# Substitutions in a minibinder against mycothiol acetyltransferase

The target was mycothiol acetyltransferase.

Target sequence: MINSALLVRQLGLADRDAYFQLRLRGLKAHPESFGQSYEDAVAKGAARHDAMLEGTRAAEGDFLLGAYESADTPLIGVVGLLRNQSDKERHKASVVGMYVAPEAAGRGVGRALLNELLARAAQIEGLRQIQLMVGSRNEAARKLYESLGFRKYGCEVDALNVGGVFHDADLMARFM

Starting binder sequence: DDDAAFPAWSRRIYPARRYDEDDGEYRYYEYDQEDGSFDEIEDTSGLDYDDDNYYFVKYGGYELIYPRN

Predicted starting complex, target first:
Amino acid sequence: MINSALLVRQLGLADRDAYFQLRLRGLKAHPESFGQSYEDAVAKGAARHDAMLEGTRAAEGDFLLGAYESADTPLIGVVGLLRNQSDKERHKASVVGMYVAPEAAGRGVGRALLNELLARAAQIEGLRQIQLMVGSRNEAARKLYESLGFRKYGCEVDALNVGGVFHDADLMARFM
Amino acid sequence: DDDAAFPAWSRRIYPARRYDEDDGEYRYYEYDQEDGSFDEIEDTSGLDYDDDNYYFVKYGGYELIYPRN
Repeated sequence: MINSALLVRQLGLADRDAYFQLRLRGLKAHPESFGQSYEDAVAKGAARHDAMLEGTRAAEGDFLLGAYESADTPLIGVVGLLRNQSDKERHKASVVGMYVAPEAAGRGVGRALLNELLARAAQIEGLRQIQLMVGSRNEAARKLYESLGFRKYGCEVDALNVGGVFHDADLMARFM
Repeated sequence: DDDAAFPAWSRRIYPARRYDEDDGEYRYYEYDQEDGSFDEIEDTSGLDYDDDNYYFVKYGGYELIYPRN
């Protein structure tokens, strides 16, 4: 599959509402793929994301990316990178909050987001590994991450409780 | 298929604070490392973050609070 050139860029404060609405869609549709509940996100509102959307720490490893079909089209995918800030863990960062709108499925949006995230991560001084969690039953996502150099190093049994149903998560890492 | 990737991530919640210049005092927050967000803590009774037991890391206008080892 050859993808048309998607636009992937860092999100800013002007993108707050579009980002929040797409995130809410992901939380509602796939509660087993996020630690935050839809109800909690609604209660807390969009402005809680402003620290990330200000973008002042992007060069240090904290940023949100958005995907678009072109410059004047709606946001169709999101992903974030968050660097660990404790003094013993600053060499690590996590992929978080990844979601692709279902109307954009089948167009390589997830891969485009992760390729840009990894390209930016490679420029961050001192960063040595990137980690993520993915539902153990999400074969498609695990294969995507494996194809980008992530490897499973563990499993968190009963990582999420969604309505009384427990879901395991695979722990994956990619070294720089 | 790479279009369906939605990573799950265990939440790690850290305390944080920000100095309110108008009030002359710190306000306290929970930092959610799943999405990089801050949620204010309304009831701060019982919070005691002294410099002997904690260190502070500047982060987006906040200070993340970590225990000293």

Every structure and every statement about binding below came from computational prediction, not from measurement.

## Design 1: valine in place of Ser37

Valine replaced Ser37, which sat in the binder's third strand, lying against target Arg48 and hydrogen-bonding to it. The predicted verdict on this substitution was reduced binding.

The variant could not be placed reliably on the target, so its contacts offered no explanation. Valine's branched side chain may have fitted poorly beside the arginine. The starting sequence remained the working design.

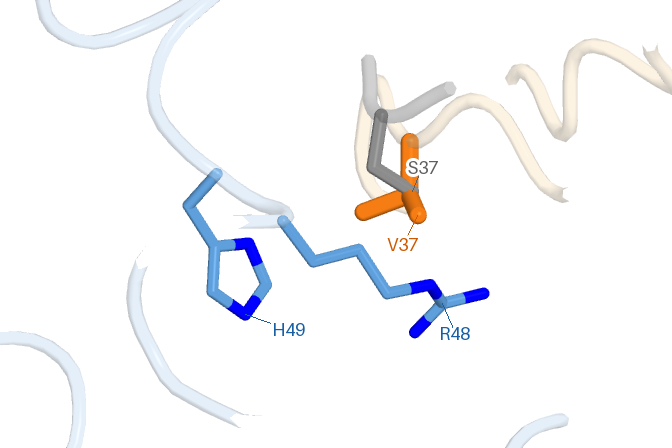
Valine (orange) in place of binder Ser37 (gray), with target Arg48 and His49 in blue. Dashes in these pictures mark polar contacts in a single prediction; the text counts only contacts that most of the models share.

## Design 2: methionine in place of Glu34

Here methionine in place of Glu34 was examined. From a binder loop, the glutamate rested on target Phe34 and Gly35 and hydrogen-bonded to the backbone of Gly35 and Gly35's neighbour Gln36. Predicted binding was diminished by the change.

Again no trustworthy arrangement of the complex emerged. Methionine has length but no carboxylate, so it probably could not sustain those hydrogen bonds. Glu34 was kept.

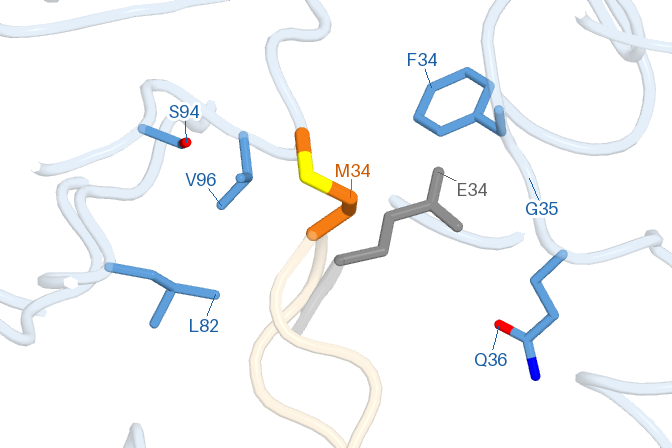
Methionine in place of binder Glu34, with target residues including Phe34, Gly35 and Gln36.

## Design 3: proline in place of Ala5, alanine in place of Ser37

Proline replaced binder Ala5, a loop residue that grazed target Tyr99 and Ala141, and alanine replaced Ser37, the partner of target Arg48. After these substitutions, the binder was predicted to hold the target about as tightly as the working design did.

Pro5 met target His30, and Ala37 stayed against Arg48 without a hydrogen bond. Binder Tyr66 left target Gln85 but bonded to the backbone of Ser86. The serine hydroxyl therefore seemed dispensable, although the proline could have masked a loss. Neither substitution was kept.

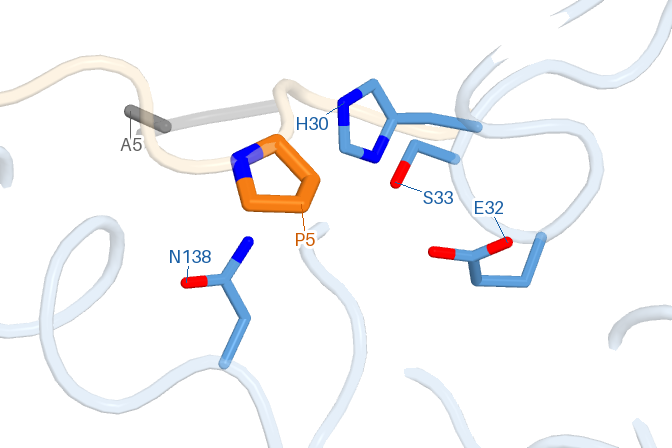
Proline in place of binder Ala5, with the old binder laid onto the new pose, near target His30, Glu32, Ser33 and Asn138.

## Design 4: phenylalanine in place of Gly60

Phenylalanine replaced Gly60, a binder loop residue that only brushed target Arg57. Modelling suggested that, upon this substitution, the binder gained affinity for the target.

The new ring settled against target Ala51, Met52, Arg57 and Asp62, and binder Tyr66 added a hydrogen bond to the backbone of target Ser86. The gain likely came from covering surface that glycine left bare, since methionine and the long arm of arginine both make good partners for an aromatic ring. This became the working design.

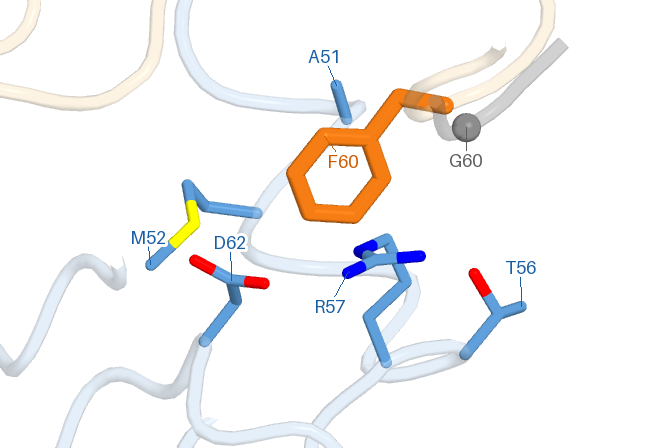
Phenylalanine in place of binder Gly60, with target Ala51, Met52, Thr56, Arg57 and Asp62.

## Design 5: phenylalanine in place of Trp9

Phenylalanine replaced binder Trp9, a loop residue that contacted target Ser33, Met133, Val134, Leu160 and Ala169 and shared a backbone hydrogen bond with Met133. With this substitution, the modelled binder appeared to bind just as tightly.

Phe9 retained only the packing against Met133 and Leu160. The contacts did not explain why the losses cost nothing, though a smaller ring may have sufficed for this largely nonpolar patch. The working design kept Trp9.

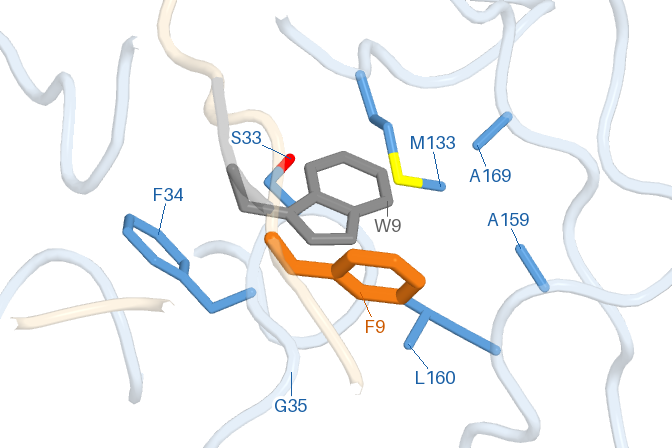
Phenylalanine in place of binder Trp9, with target residues including Ser33, Met133, Leu160 and Ala169.

## Design 6: tryptophan in place of Pro7, isoleucine in place of Trp9, alanine in place of Gln33

In the binder's loops, tryptophan replaced Pro7, which touched target Ser33 and Phe34, and isoleucine replaced Trp9 at the target's Met133 patch. Alanine replaced Gln33, which lay on target Leu82 and hydrogen-bonded to Asn84. The computed verdict on the trio was unchanged binding.

Trp7 reached target Val95, Val96 and Leu132 through Val134, whereas Ile9 kept only Met133 and Ala33 made scant contact. Backbone hydrogen bonds from binder Phe6 to target Tyr145 and from binder Ala8 to target Gly97 disappeared. The new packing may have offset these losses. Nothing was carried forward.

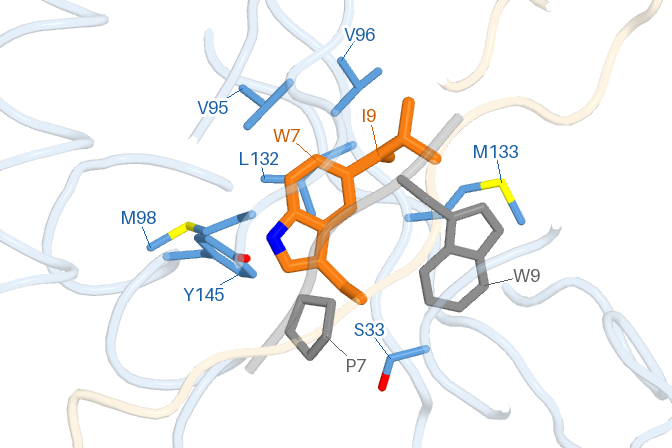
Isoleucine in place of binder Trp9 and tryptophan in place of Pro7, with target residues including Val95, Val96, Leu132 and Met133.

## Design 7: serine in place of Ala4

Here serine in place of Ala4 was examined, at a binder loop position that skimmed target Val100. Predicted binding was unaffected by it.

Ser4 was equally loosely engaged, suggesting that its hydroxyl found no partner. A new hydrogen bond from binder Arg11 to the backbone of target Gly35 brought no evident benefit, and Ala4 stayed.

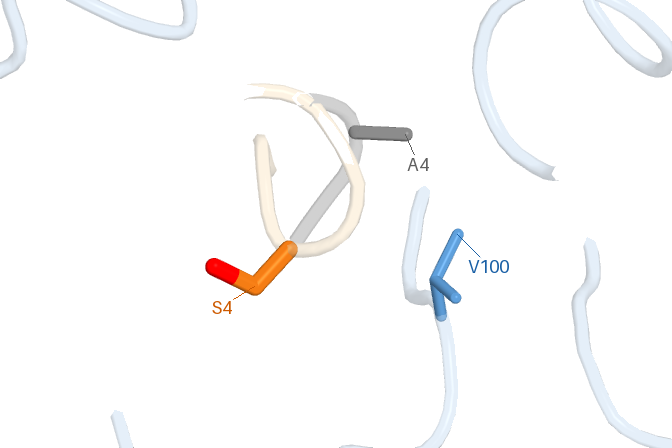
Serine in place of binder Ala4, with the old binder laid onto the new pose, near target Val100.

## Design 8: aspartate in place of Glu34, isoleucine in place of Phe60

Aspartate replaced binder Glu34, which bonded to the backbone of target Gly35 and Gln36. Isoleucine replaced binder Phe60, which covered target Ala51, Met52, Arg57 and Asp62. After these substitutions, the binder was expected to hold the target more loosely than the working design did.

Asp34 made only glancing contacts, Ile60 retained just Arg57, and binder Tyr55 lost a hydrogen bond to target Asp87. Aspartate probably lacked the reach despite having the same charge, and isoleucine the broad face of a ring. The loss could not be divided between them, and both were dropped.

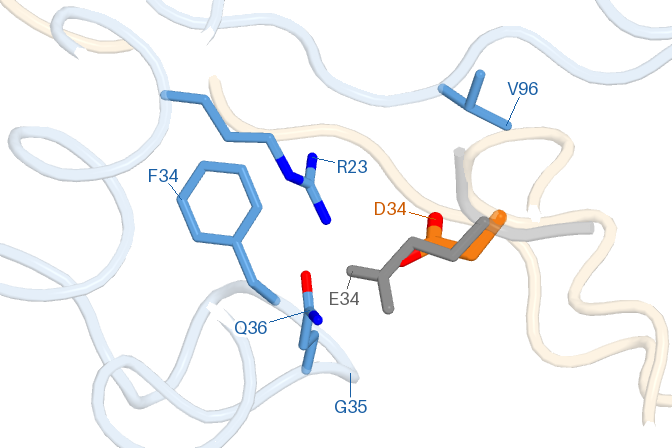
Aspartate in place of binder Glu34, with target Arg23, Phe34, Gly35, Gln36 and Val96.

## Design 9: threonine in place of Arg11, phenylalanine in place of Gln33 and Tyr66

Threonine replaced binder loop residue Arg11, which hardly met target Gly35. Phenylalanine replaced both Gln33, the partner of target Leu82 and Asn84, and fifth-strand Tyr66, which lay on target Gln85 and Ser86 and bonded to the latter's backbone. Modelling suggested that the binder gained affinity upon these substitutions.

Phe33 spread across target Leu82, Arg83, Asn84 and Ser94. Phe66 kept its packing without the hydrogen bond, Thr11 remained marginal, and binder Trp9 added contacts with target Phe34 and Gly135. Broader packing plausibly outweighed the lost hydrogen bonds, but no substitution was tested alone. All three entered the working design.

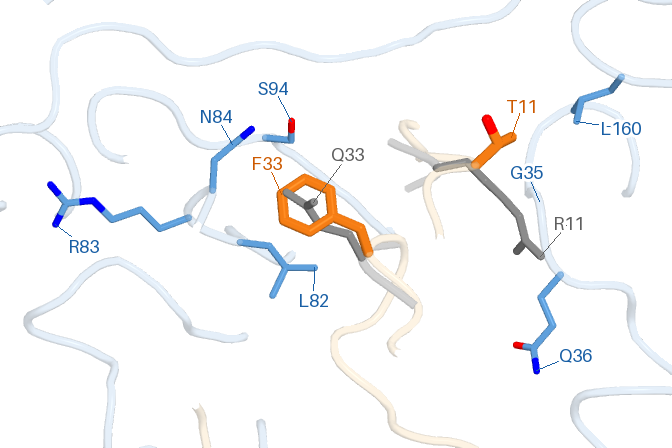
Phenylalanine in place of binder Gln33 and threonine in place of Arg11, with target residues including Gly35, Leu82, Arg83, Asn84 and Ser94.

## Design 10: glycine in place of Phe6, phenylalanine in place of Trp9

Glycine replaced binder loop residue Phe6, which touched target Met98, Ala140, Ala141 and Leu144 and bonded through its backbone to Tyr145. Phenylalanine again replaced Trp9 at the target's Met133 patch. With this pair, the modelled binder appeared to bind more tightly.

Gly6 merely grazed Met98. Phe9 preserved the tryptophan's contacts except target Gly135, this time including the backbone bond to Met133. These contacts did not account for the gain, though glycine's flexibility might have let the loop settle more comfortably. Phe9 had been neutral only in an earlier background, so credit remained uncertain. Both joined the working design.

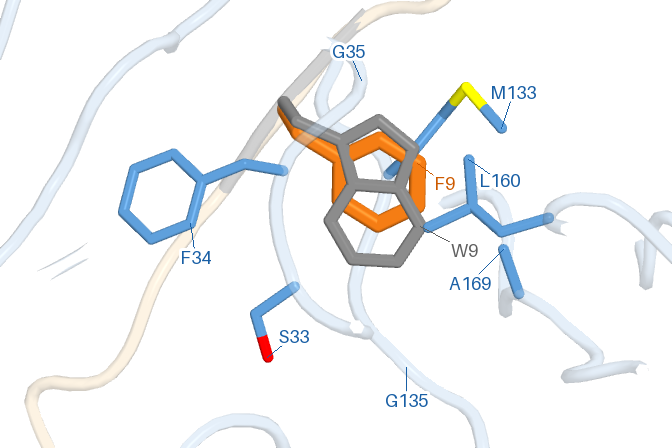
Phenylalanine in place of binder Trp9, with target residues including Ser33, Phe34, Met133, Gly135 and Leu160.

## Design 11: phenylalanine in place of Ala5, serine in place of Tyr59

Phenylalanine replaced binder Ala5, then in faint contact with target Met98 and Val100. Serine replaced Tyr59 in the binder's fourth strand, which lay against target Arg57, Asp62 and Gln85 and hydrogen-bonded to Asp62. The predicted verdict on the pair was reduced binding.

Phe5 contacted target His30, Tyr99, Val100 and Pro102, while Ser59 touched and bonded to Arg57 alone. Binder Asp2 and Phe38 also gained packing, and Ser37 shifted its hydrogen bond to the backbone of target Arg48. Losing the tyrosine may have outweighed the additions, although Phe5 could also have contributed. Neither was kept.

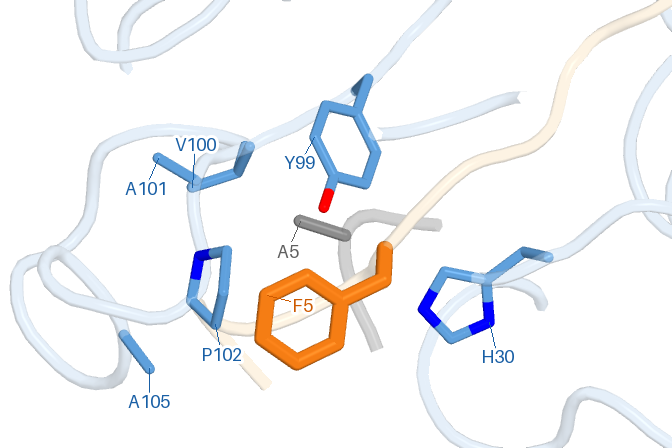
Phenylalanine in place of binder Ala5, with the old binder laid onto the new pose, near target His30, Tyr99, Val100 and Pro102.

## Design 12: serine in place of Asp3

Here serine in place of Asp3 was examined, at a position in the binder's N-terminal loop with no lasting target contact. Computed binding was essentially unaffected.

Ser3 found no stable partner either, so the charge there probably mattered little. Asp3 was retained.

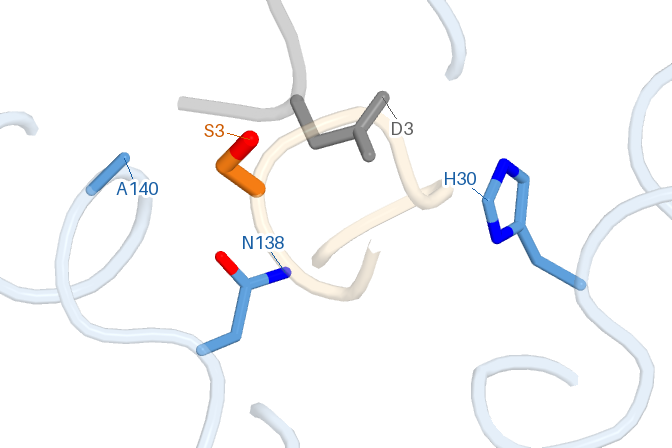
Serine in place of binder Asp3, with target His30, Asn138 and Ala140.

## Design 13: glutamine in place of Asn69

Glutamine replaced the binder's C-terminal Asn69, which scarcely reached target Lys88. After this substitution, the binder was predicted to hold on about as tightly as the working design did.

Gln69 made the same slight contact, and a longer amide at the interface's edge apparently added nothing. The working design stood.

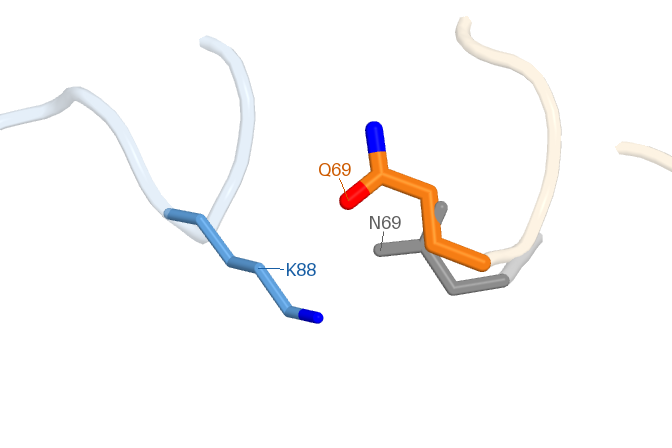
Glutamine in place of binder Asn69, with target Lys88.

## Design 14: glycine in place of Tyr59

Glycine replaced binder Tyr59, the partner of target Arg57, Asp62 and Gln85. Modelling suggested that, upon this substitution, the binder lost affinity.

Gly59 only brushed Arg57. As in design 11, binder Phe38 met target Ala51 and binder Ser37 switched to the backbone of target Arg48. This isolated change supported a role for the tyrosine's packing and hydrogen bond, though glycine may also have loosened the strand. Tyr59 stayed.

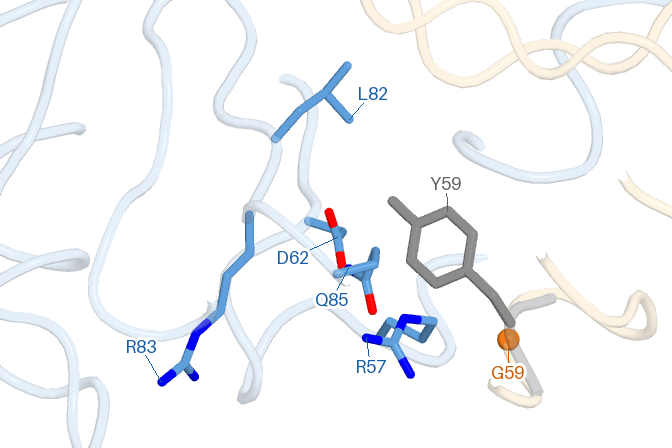
Glycine in place of binder Tyr59, with target residues including Arg57, Asp62 and Gln85.

## Design 15: alanine in place of Pro7

Alanine replaced binder loop residue Pro7, which by then rested on target Met98. With this substitution, the binder appeared in the model to bind more tightly.

The Ala7 backbone hydrogen-bonded to the backbone of target Met98 and to Tyr145, against which the residue also packed. Proline lacks an amide hydrogen and restricts the chain, so its removal likely freed the loop to pair with the target. This became the working design.

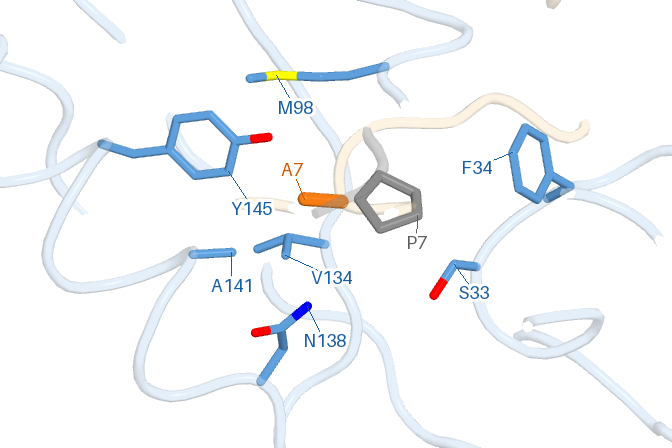
Alanine in place of binder Pro7, with target residues including Ser33, Phe34, Met98 and Tyr145.

## Design 16: arginine in place of Glu34, phenylalanine in place of Tyr59

Arginine replaced binder Glu34, which formed a salt bridge with target Arg23 besides its bonds to the Gly35 and Gln36 backbone. Phenylalanine replaced binder Tyr59, the hydrogen-bond partner of target Asp62. The predicted verdict on these substitutions was greatly reduced binding.

Arg34 kept the bond to target Gly35 and paired with Asp40, but lost Arg23 and the Gln36 bond and sat near the positive Lys44. Phe59 preserved the packing without the Asp62 bond, and binder Ala8 lost its backbone bond to target Met98. Charge reversal seemed the likelier cause, although the missing hydroxyl was not tested separately. Both were discarded.

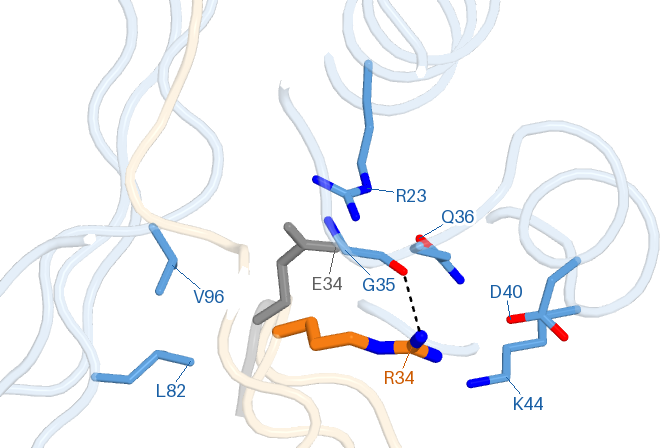
Arginine in place of binder Glu34, with target residues including Arg23, Gly35, Gln36, Asp40 and Lys44.

## The final design

Design 15 was the best overall: DDDAAGAAFSTRIYPARRYDEDDGEYRYYEYDFEDGSFDEIEDTSGLDYDDDNYYFVKYFGYELIFPRN

It carried Gly6, Ala7, Phe9, Thr11, Phe33, Phe60 and Phe66. Its interface was modelled with confidence, and its predicted binding was far better than the starting binder's.

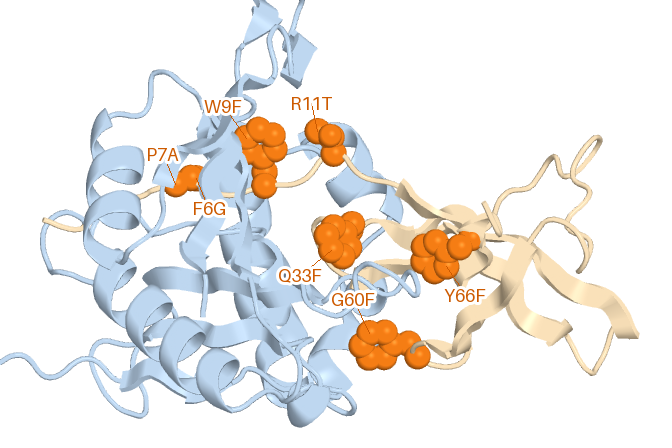
The final complex, with the target pale blue, the binder pale orange and side chains that differ from the start as orange spheres.

## What this target wants from a binder

The predictions favored small residues at binder positions 6 to 8, whose backbone paired with target Gly97 and Met98, and alanine over proline at position 7. They favored aromatic rings at binder position 9 against target Met133 and Leu160, at 59 (tyrosine) against Arg57 and Asp62, and at 60 against Ala51 and Met52. Binder Phe33, over target Leu82, was favored as part of a group.

The favored designs also kept acidic residues facing the target's basic patch: Glu34 reached target Arg23 and the Gly35–Gln36 backbone, while binder Asp32, Asp35 and Asp39, never varied, paired with target Arg23, Lys44 or Arg48.

The predictions argued against valine at binder position 37, small residues at 59 and methionine at 34. Aspartate or arginine at 34 and isoleucine at 60 were also disfavored, though only in combinations. Modest substitutions at the peripheral positions 3, 4 and 69 made little predicted difference.